Q: The target is ribonuclease VapC from Glycomyces: MIVLDTNVISEISNPNGNERVYTWFGYLSKRKTAVTAVTVGEAWEGIVRLDEGARRKRLTDDFEGMLQEFFSGRVLPYDHAAAQHYAIISVKRSAAGLPIDKPDAQIAAICAARGFTLATRNIKDFIGTGIELINPWE

The starting nanobody, numbered sequentially, is: QVQLVESGGGLVQPGGRLRLSCAASGFTLSIYSMQWYRQSPGTERELVAAIRISDGRTDYGDSVKGRFTISRDNAKTTVYLEMNSLKPEDTATYYCSALVLFAEYWGRGTQVTVSS

Modelled complex:
């Protein structure tokens, strides 16, 4: 299972996006990809910031439908097991002088709790978290 | 590589009709939905029509209900906007958009002018 970080999703969705990332993603099975609730929360935040109106309502409805179609059962929660891994990751990174942002630590913790690989451009942000990392740009 | 290309815009008299097309290419992921928006100078973009690619469910802006129809081809790579009973108020740049994952893609737009 490969968990897609926000920057991978943004790149795939960018009309000027990196062709290597598109090609890499094009070889993946839909069933082999997942996203975290942290990333989904960021996307919802973007929709909620829009002014009330037809566009916001439509994006709200379509985003629900899209999550169900693409990621049914593969929107990974920040649960109790992830919370235990978050604490370990946070303390280890802080002790190494390389503090990790809370959302990134939560994403890493979700991956660690399940033994899943994280696809991200920002490999350096996740070094020492104990999870397997893929950089689709390389 | 990823593109949305609008076509079919032009000058038409009031009461006339036009058909707009939006061709999607270069998408490695399935497009969830496609939409038409329009914008006149000095205004915000407004939703004209939307279609969910998987099942064909449609939605329309109030100002165009009954006059405009959105549809898709069988390959689900092109959407159309059939515009009937055109009014001067329909004069705008019409933009196609596509929702893929968490992002909207936009075309460059096509001009529709309704004038005598």

A: All structures and effects here are predicted, and none rests on a binding measurement.

Q: What does T28→L + Y32→R + F102→Y do to the nanobody?

A: Predicted affinity decreases. In the starting design, T28 touches target Y22, Y32 lies across target D62, G65, M66 and E69, and F102 sits among the target's greasy I9, V35, F63, M66 and L67. Burying a hydroxyl there could be costly, but the variant has no reliable pose, and no swap can be singled out.

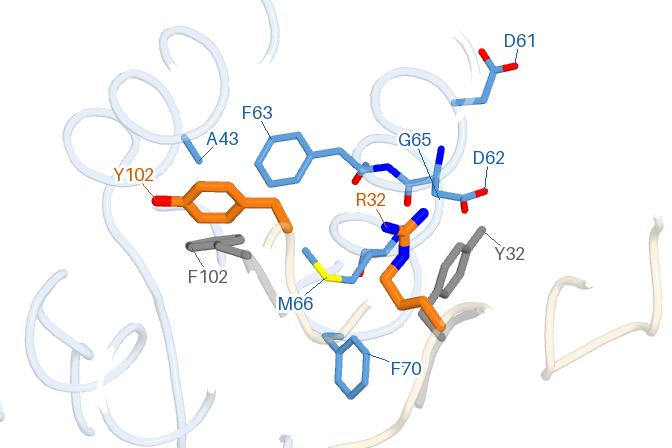
F102→Y and Y32→R on the earlier pose near target F63 and M66, with old side chains gray, new ones orange and target residues blue. The close-ups each come from a single predicted structure, whose polar contacts are dashed; the discussion ignores those that don't recur across predictions.

Q: And V100→G, in CDR3?

A: It comes out behind in the prediction. V100 only grazes target S13 and M66, and the variant's placement is uncertain, so contacts explain little. Glycine may make the loop too flexible.

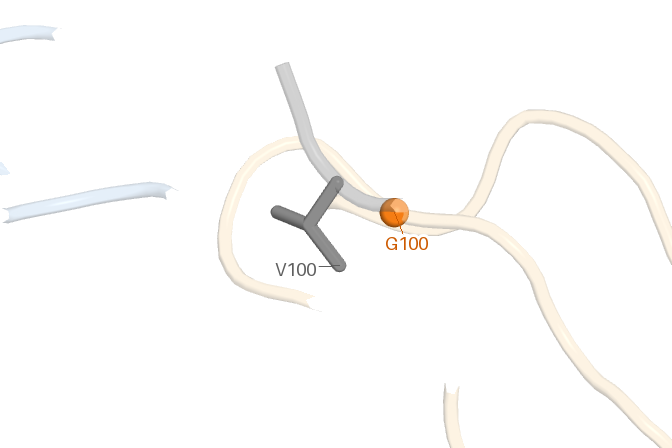
V100→G, with no target residue close enough to draw.

Q: What about E104→D, in the same loop?

A: Predicted affinity increases, and this becomes the template for further swaps. Both acids form a salt bridge with target R55 and touch target L59. The contacts don't explain the gain, though a shorter side chain may give up less freedom on binding.

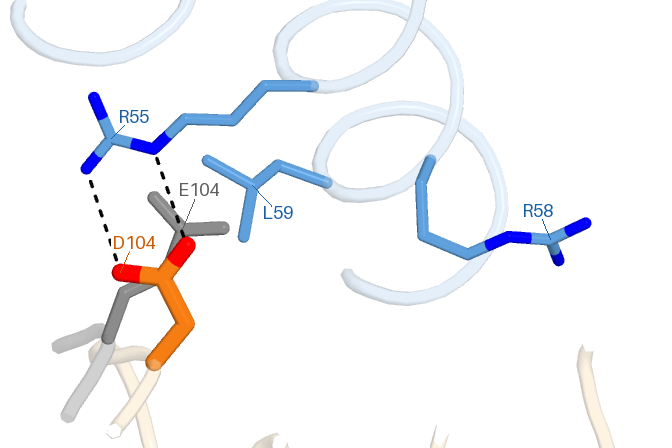
E104→D beside target R55, R58 and L59.

Q: How does Y32→R + L101→F + D104→E fare?

A: It is predicted to diminish binding. The swaps remove the ring at 32, enlarge a leucine nestled against target I12, F70 and F71, and restore the less favored glutamate. Without a dependable pose, their shares are unclear.

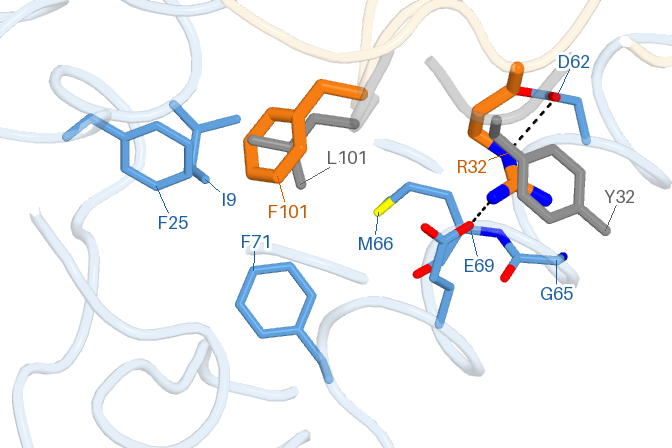
L101→F and Y32→R near target I9, F25, F71 and E69.

Q: And Y105→L, at the end of CDR3?

A: This one comes out ahead in the prediction and is carried forward. The tyrosine hydrogen-bonds to the backbone of target I12 and S13 and touches S13, N14 and P15, whereas leucine keeps only P15. Elsewhere, binder Q1 reaches target P15 and N16, and binder F27 meets target Y22, while binder L29 leaves target F25. That resettling may outweigh the lost hydrogen bonds.

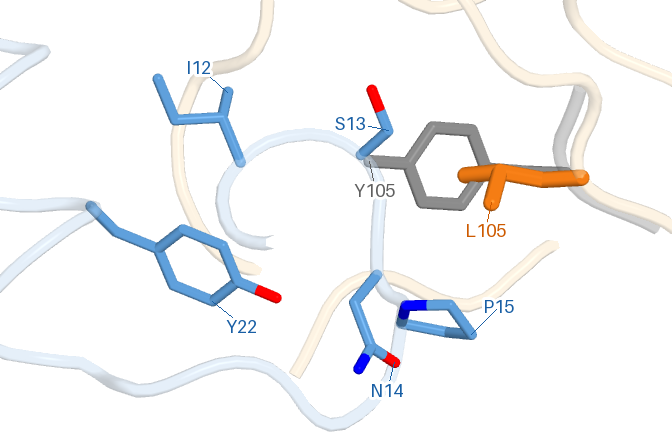
Y105→L beside target I12, S13, N14 and P15.

Q: What happens with S30→T + Y32→L + Q35→L, all in CDR1?

A: Predicted affinity decreases sharply. In the template, S30 skims target F70, Y32 covers the helix around target M66, and Q35 rests against target R58. No trustworthy pose emerges, so losing the broad ring at 32 is only one possible cause.

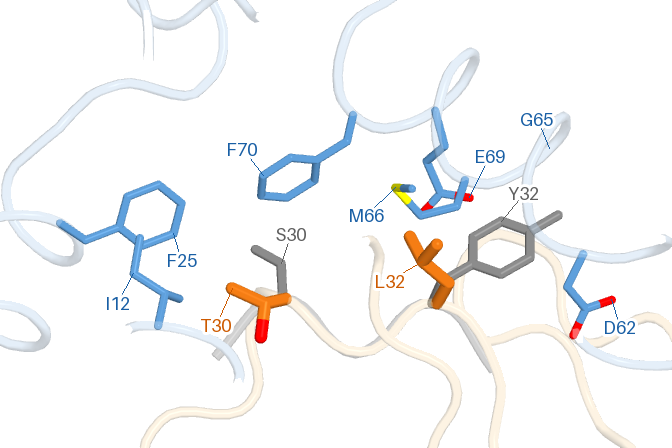
Y32→L and S30→T on the earlier pose near target M66, E69 and F70.

Q: And Q35→A alone?

A: It falls behind in the prediction. Alanine hardly reaches target R58. Binder S33 and S97 gain hydrogen bonds to that arginine, but binder D59 loses its salt bridge to it, and binder F102 leaves target T39. Glutamine's length may help position R58.

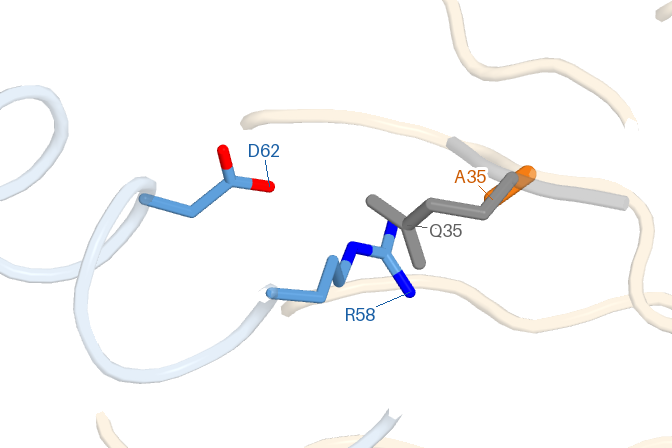
Q35→A near target R58 and D62.

Q: What does Y32→F + D59→I + L99→Y give?

A: A large decrease in predicted affinity. The binder gives up the hydroxyl at 32 and the acid pairing with target R58, while a bulky, polar-tipped ring replaces the leucine against target D62 and M66. The pose is too uncertain to show which matters.

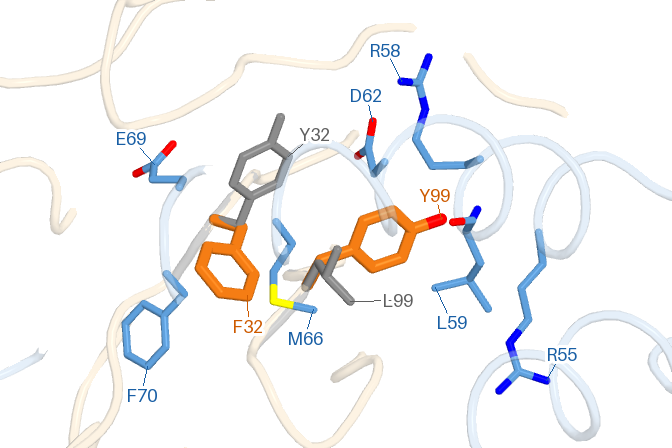
Y32→F and L99→Y on the earlier pose near target R58, D62 and M66.

Q: How about L29→G + A50→Y + L99→F?

A: The combination is predicted to boost binding, and all three enter the template. L29 has no stable contact to lose, and glycine brushes target K30 and F70. Where A50 scarcely reaches target R58, tyrosine lies against R58 and D62 and hydrogen-bonds to D62. F99 keeps the leucine's contacts and adds target L59 and F63.

Target R58 also changes partners, losing binder D59 but gaining a salt bridge from D104 and a hydrogen bond from Y37. The new rings plausibly fill spare room, though no swap is tested alone.

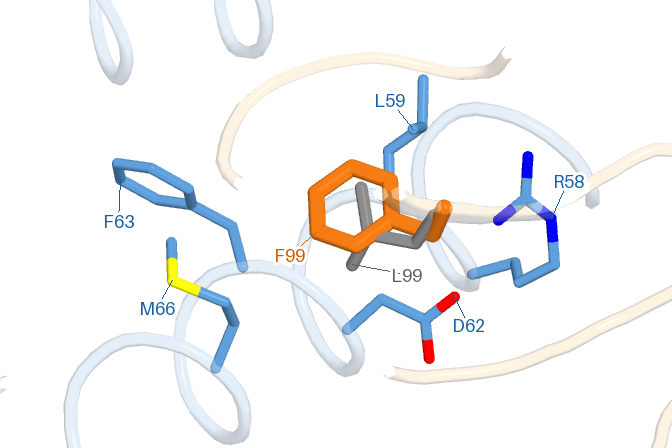
L99→F among target L59, D62, F63 and M66.

Q: What follows from Y32→F + S33→F + F102→I?

A: The variant lands far behind in the prediction. In the template, S33 hydrogen-bonds to target D62, which phenylalanine's side chain cannot do, and F102 reaches target I9, T39, A43, F63 and M66, a pocket isoleucine may underfill. Both ideas are conjecture, as the variant has no convincing pose.

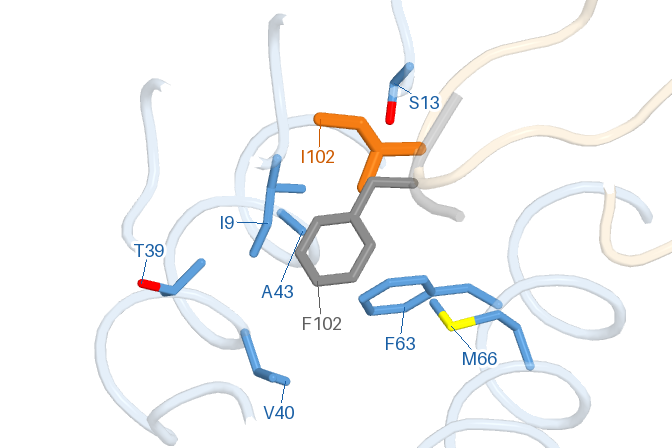
F102→I near target I9, T39, A43, F63 and M66.

Q: And L101→F + D104→Q?

A: Predicted affinity decreases steeply. At 101, the ring trades target I9 for F25 while retaining I12, F70 and F71. At 104, salt bridges to target R55 and R58 give way to a hydrogen bond with R55 and contact with L59. Binder Q35 and Y37 also lose R58, although binder D59 regains it. Removing a negative charge beside these arginines is a likely cost, but the ring may contribute.

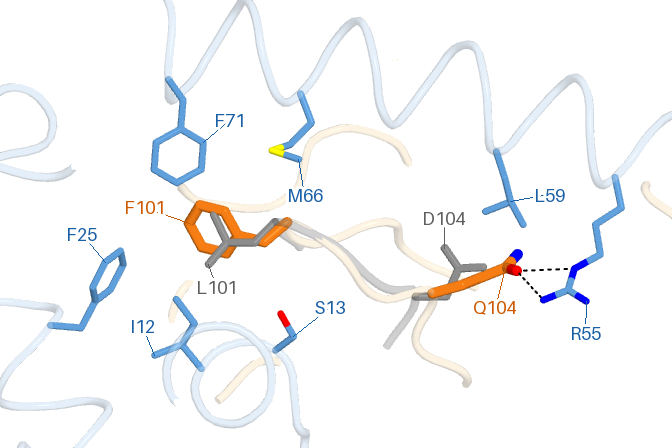
L101→F and D104→Q near target I12, F25, F71 and R55.

Q: What does Y32→K do by itself?

A: It is predicted to diminish binding greatly. Lysine forms a salt bridge with target E69 and still touches D62 and G65, but loses M66. Binder F102 loses M66 too, and binder S54 loses its hydrogen bond to E69. An exposed charge pair apparently cannot replace a flat ring covering this helix.

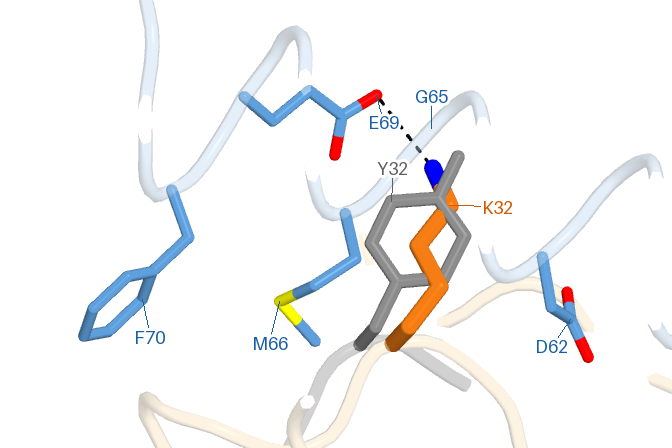
Y32→K beside target D62, G65, M66 and E69.

Q: And S30→Y + L105→V?

A: The pair comes out ahead in the prediction and joins the template. Serine only grazes target F25 and F70, whereas tyrosine settles against target F25 and K30. Valine gives up target P15 and just brushes S13. Added aromatic contact is a plausible reason, though the swaps aren't separated.

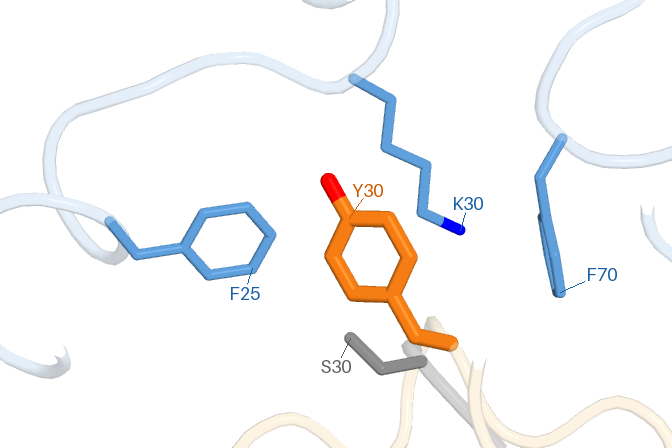
S30→Y near target F25, K30 and F70.

Q: What about F99→H + V100→Y?

A: Predicted affinity decreases markedly, and the binder shifts on the target. The more polar histidine leaves target L59, D62, F63 and M66 for R58. Y100 lies along target S13, N14 and P15, without valine's backbone hydrogen bond to S13. CDR1 rearranges too, with G29 losing its bond to target K30. Either swap could drive the move.

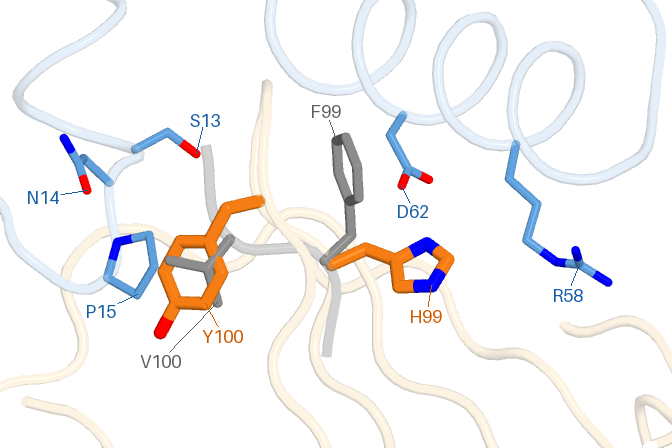
F99→H and V100→Y near target S13, P15 and R58, with the old binder laid onto the new pose.

Q: How does Y50→K + S54→E do, in CDR2?

A: It trails far behind in the prediction. Lysine makes a salt bridge with target D62 but lacks the ring's contact with R58. S54 lightly touches target E69, while glutamate finds no steady partner and may be repelled. Even a new salt bridge from binder R52 to target E69 doesn't compensate.

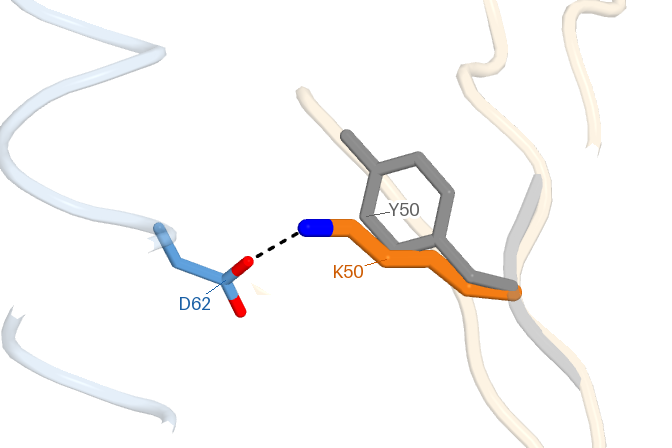
Y50→K beside target D62, with the old binder laid onto the new pose.

Q: And Y32→F + F102→L?

A: This is predicted to diminish binding. F32 retains the tyrosine's contacts, while L102 holds target I9 and F63 but loses T39, A43 and M66. That suggests an underfilled pocket, though the missing hydroxyl at 32 may also count.

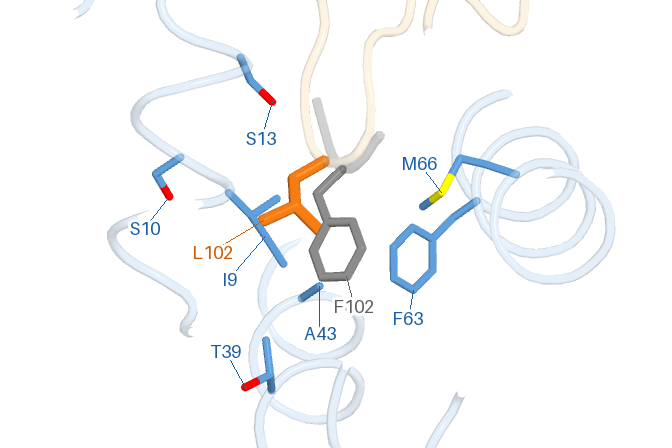
F102→L near target I9, T39, A43, F63 and M66.

Q: What comes of S33→K + Y50→H + S54→N?

A: Predicted affinity decreases substantially. K33 replaces serine's hydrogen bond to target D62 with a salt bridge, and N54 gains a hydrogen bond to target E69. However, H50 keeps none of the tyrosine's contacts, and binder Q35 loses target R58. Those losses may outweigh the new polar pairs.

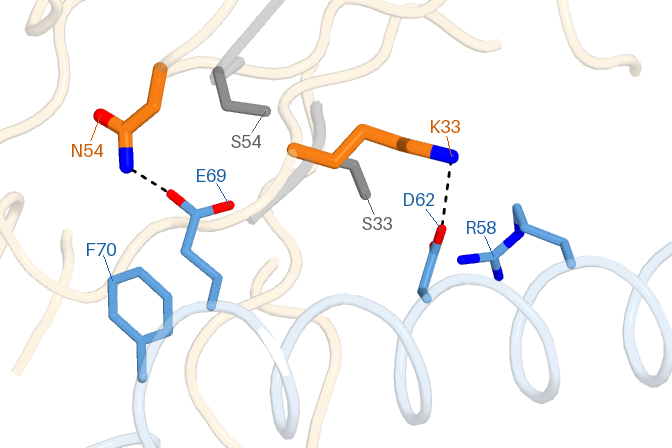
S33→K and S54→N near target D62 and E69.

Q: Which design is best overall?

A: The template carrying L29→G + S30→Y + A50→Y + L99→F + E104→D + Y105→V. It comes out far ahead of the start in the prediction, with a confidently modelled interface: QVQLVESGGGLVQPGGRLRLSCAASGFTGYIYSMQWYRQSPGTERELVAYIRISDGRTDYGDSVKGRFTISRDNAKTTVYLEMNSLKPEDTATYYCSAFVLFADVWGRGTQVTVSS

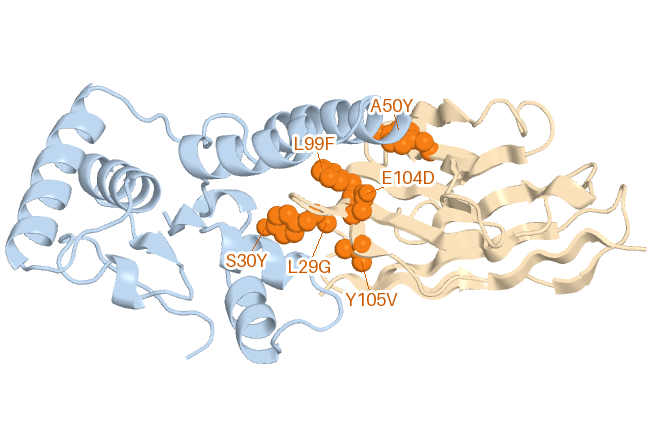
The final complex, with the target pale blue, the binder pale orange and side chains that differ from the start as orange spheres.

Q: What does this target want from a binder?

A: The predictions favor a hydrophobic CDR3 against the target's helices: F102 filling the pocket around I9, A43 and F63, F99 against L59, F63 and M66, and L101 beside I12 and F71. Valine at 100 is preferred to glycine, and a smaller aliphatic residue can replace Y105. Binder Y32 covers target G65 and M66, while binder F27 and Y30 lie around target F25.

At the charged patch, they favor a short acid at 104 near target R55 and R58. Binder Q35, Y37 and Y50 surround R58, and binder S33 and Y50 hydrogen-bond to target D62.

They disfavor trading ring contact for charge: every variant placing lysine near target D62 or E69 falls far behind despite its salt bridge. Shrinking Q35 also looks best avoided, as do replacing F102 and neutralizing D104, although the evidence on those last two comes only from combined swaps.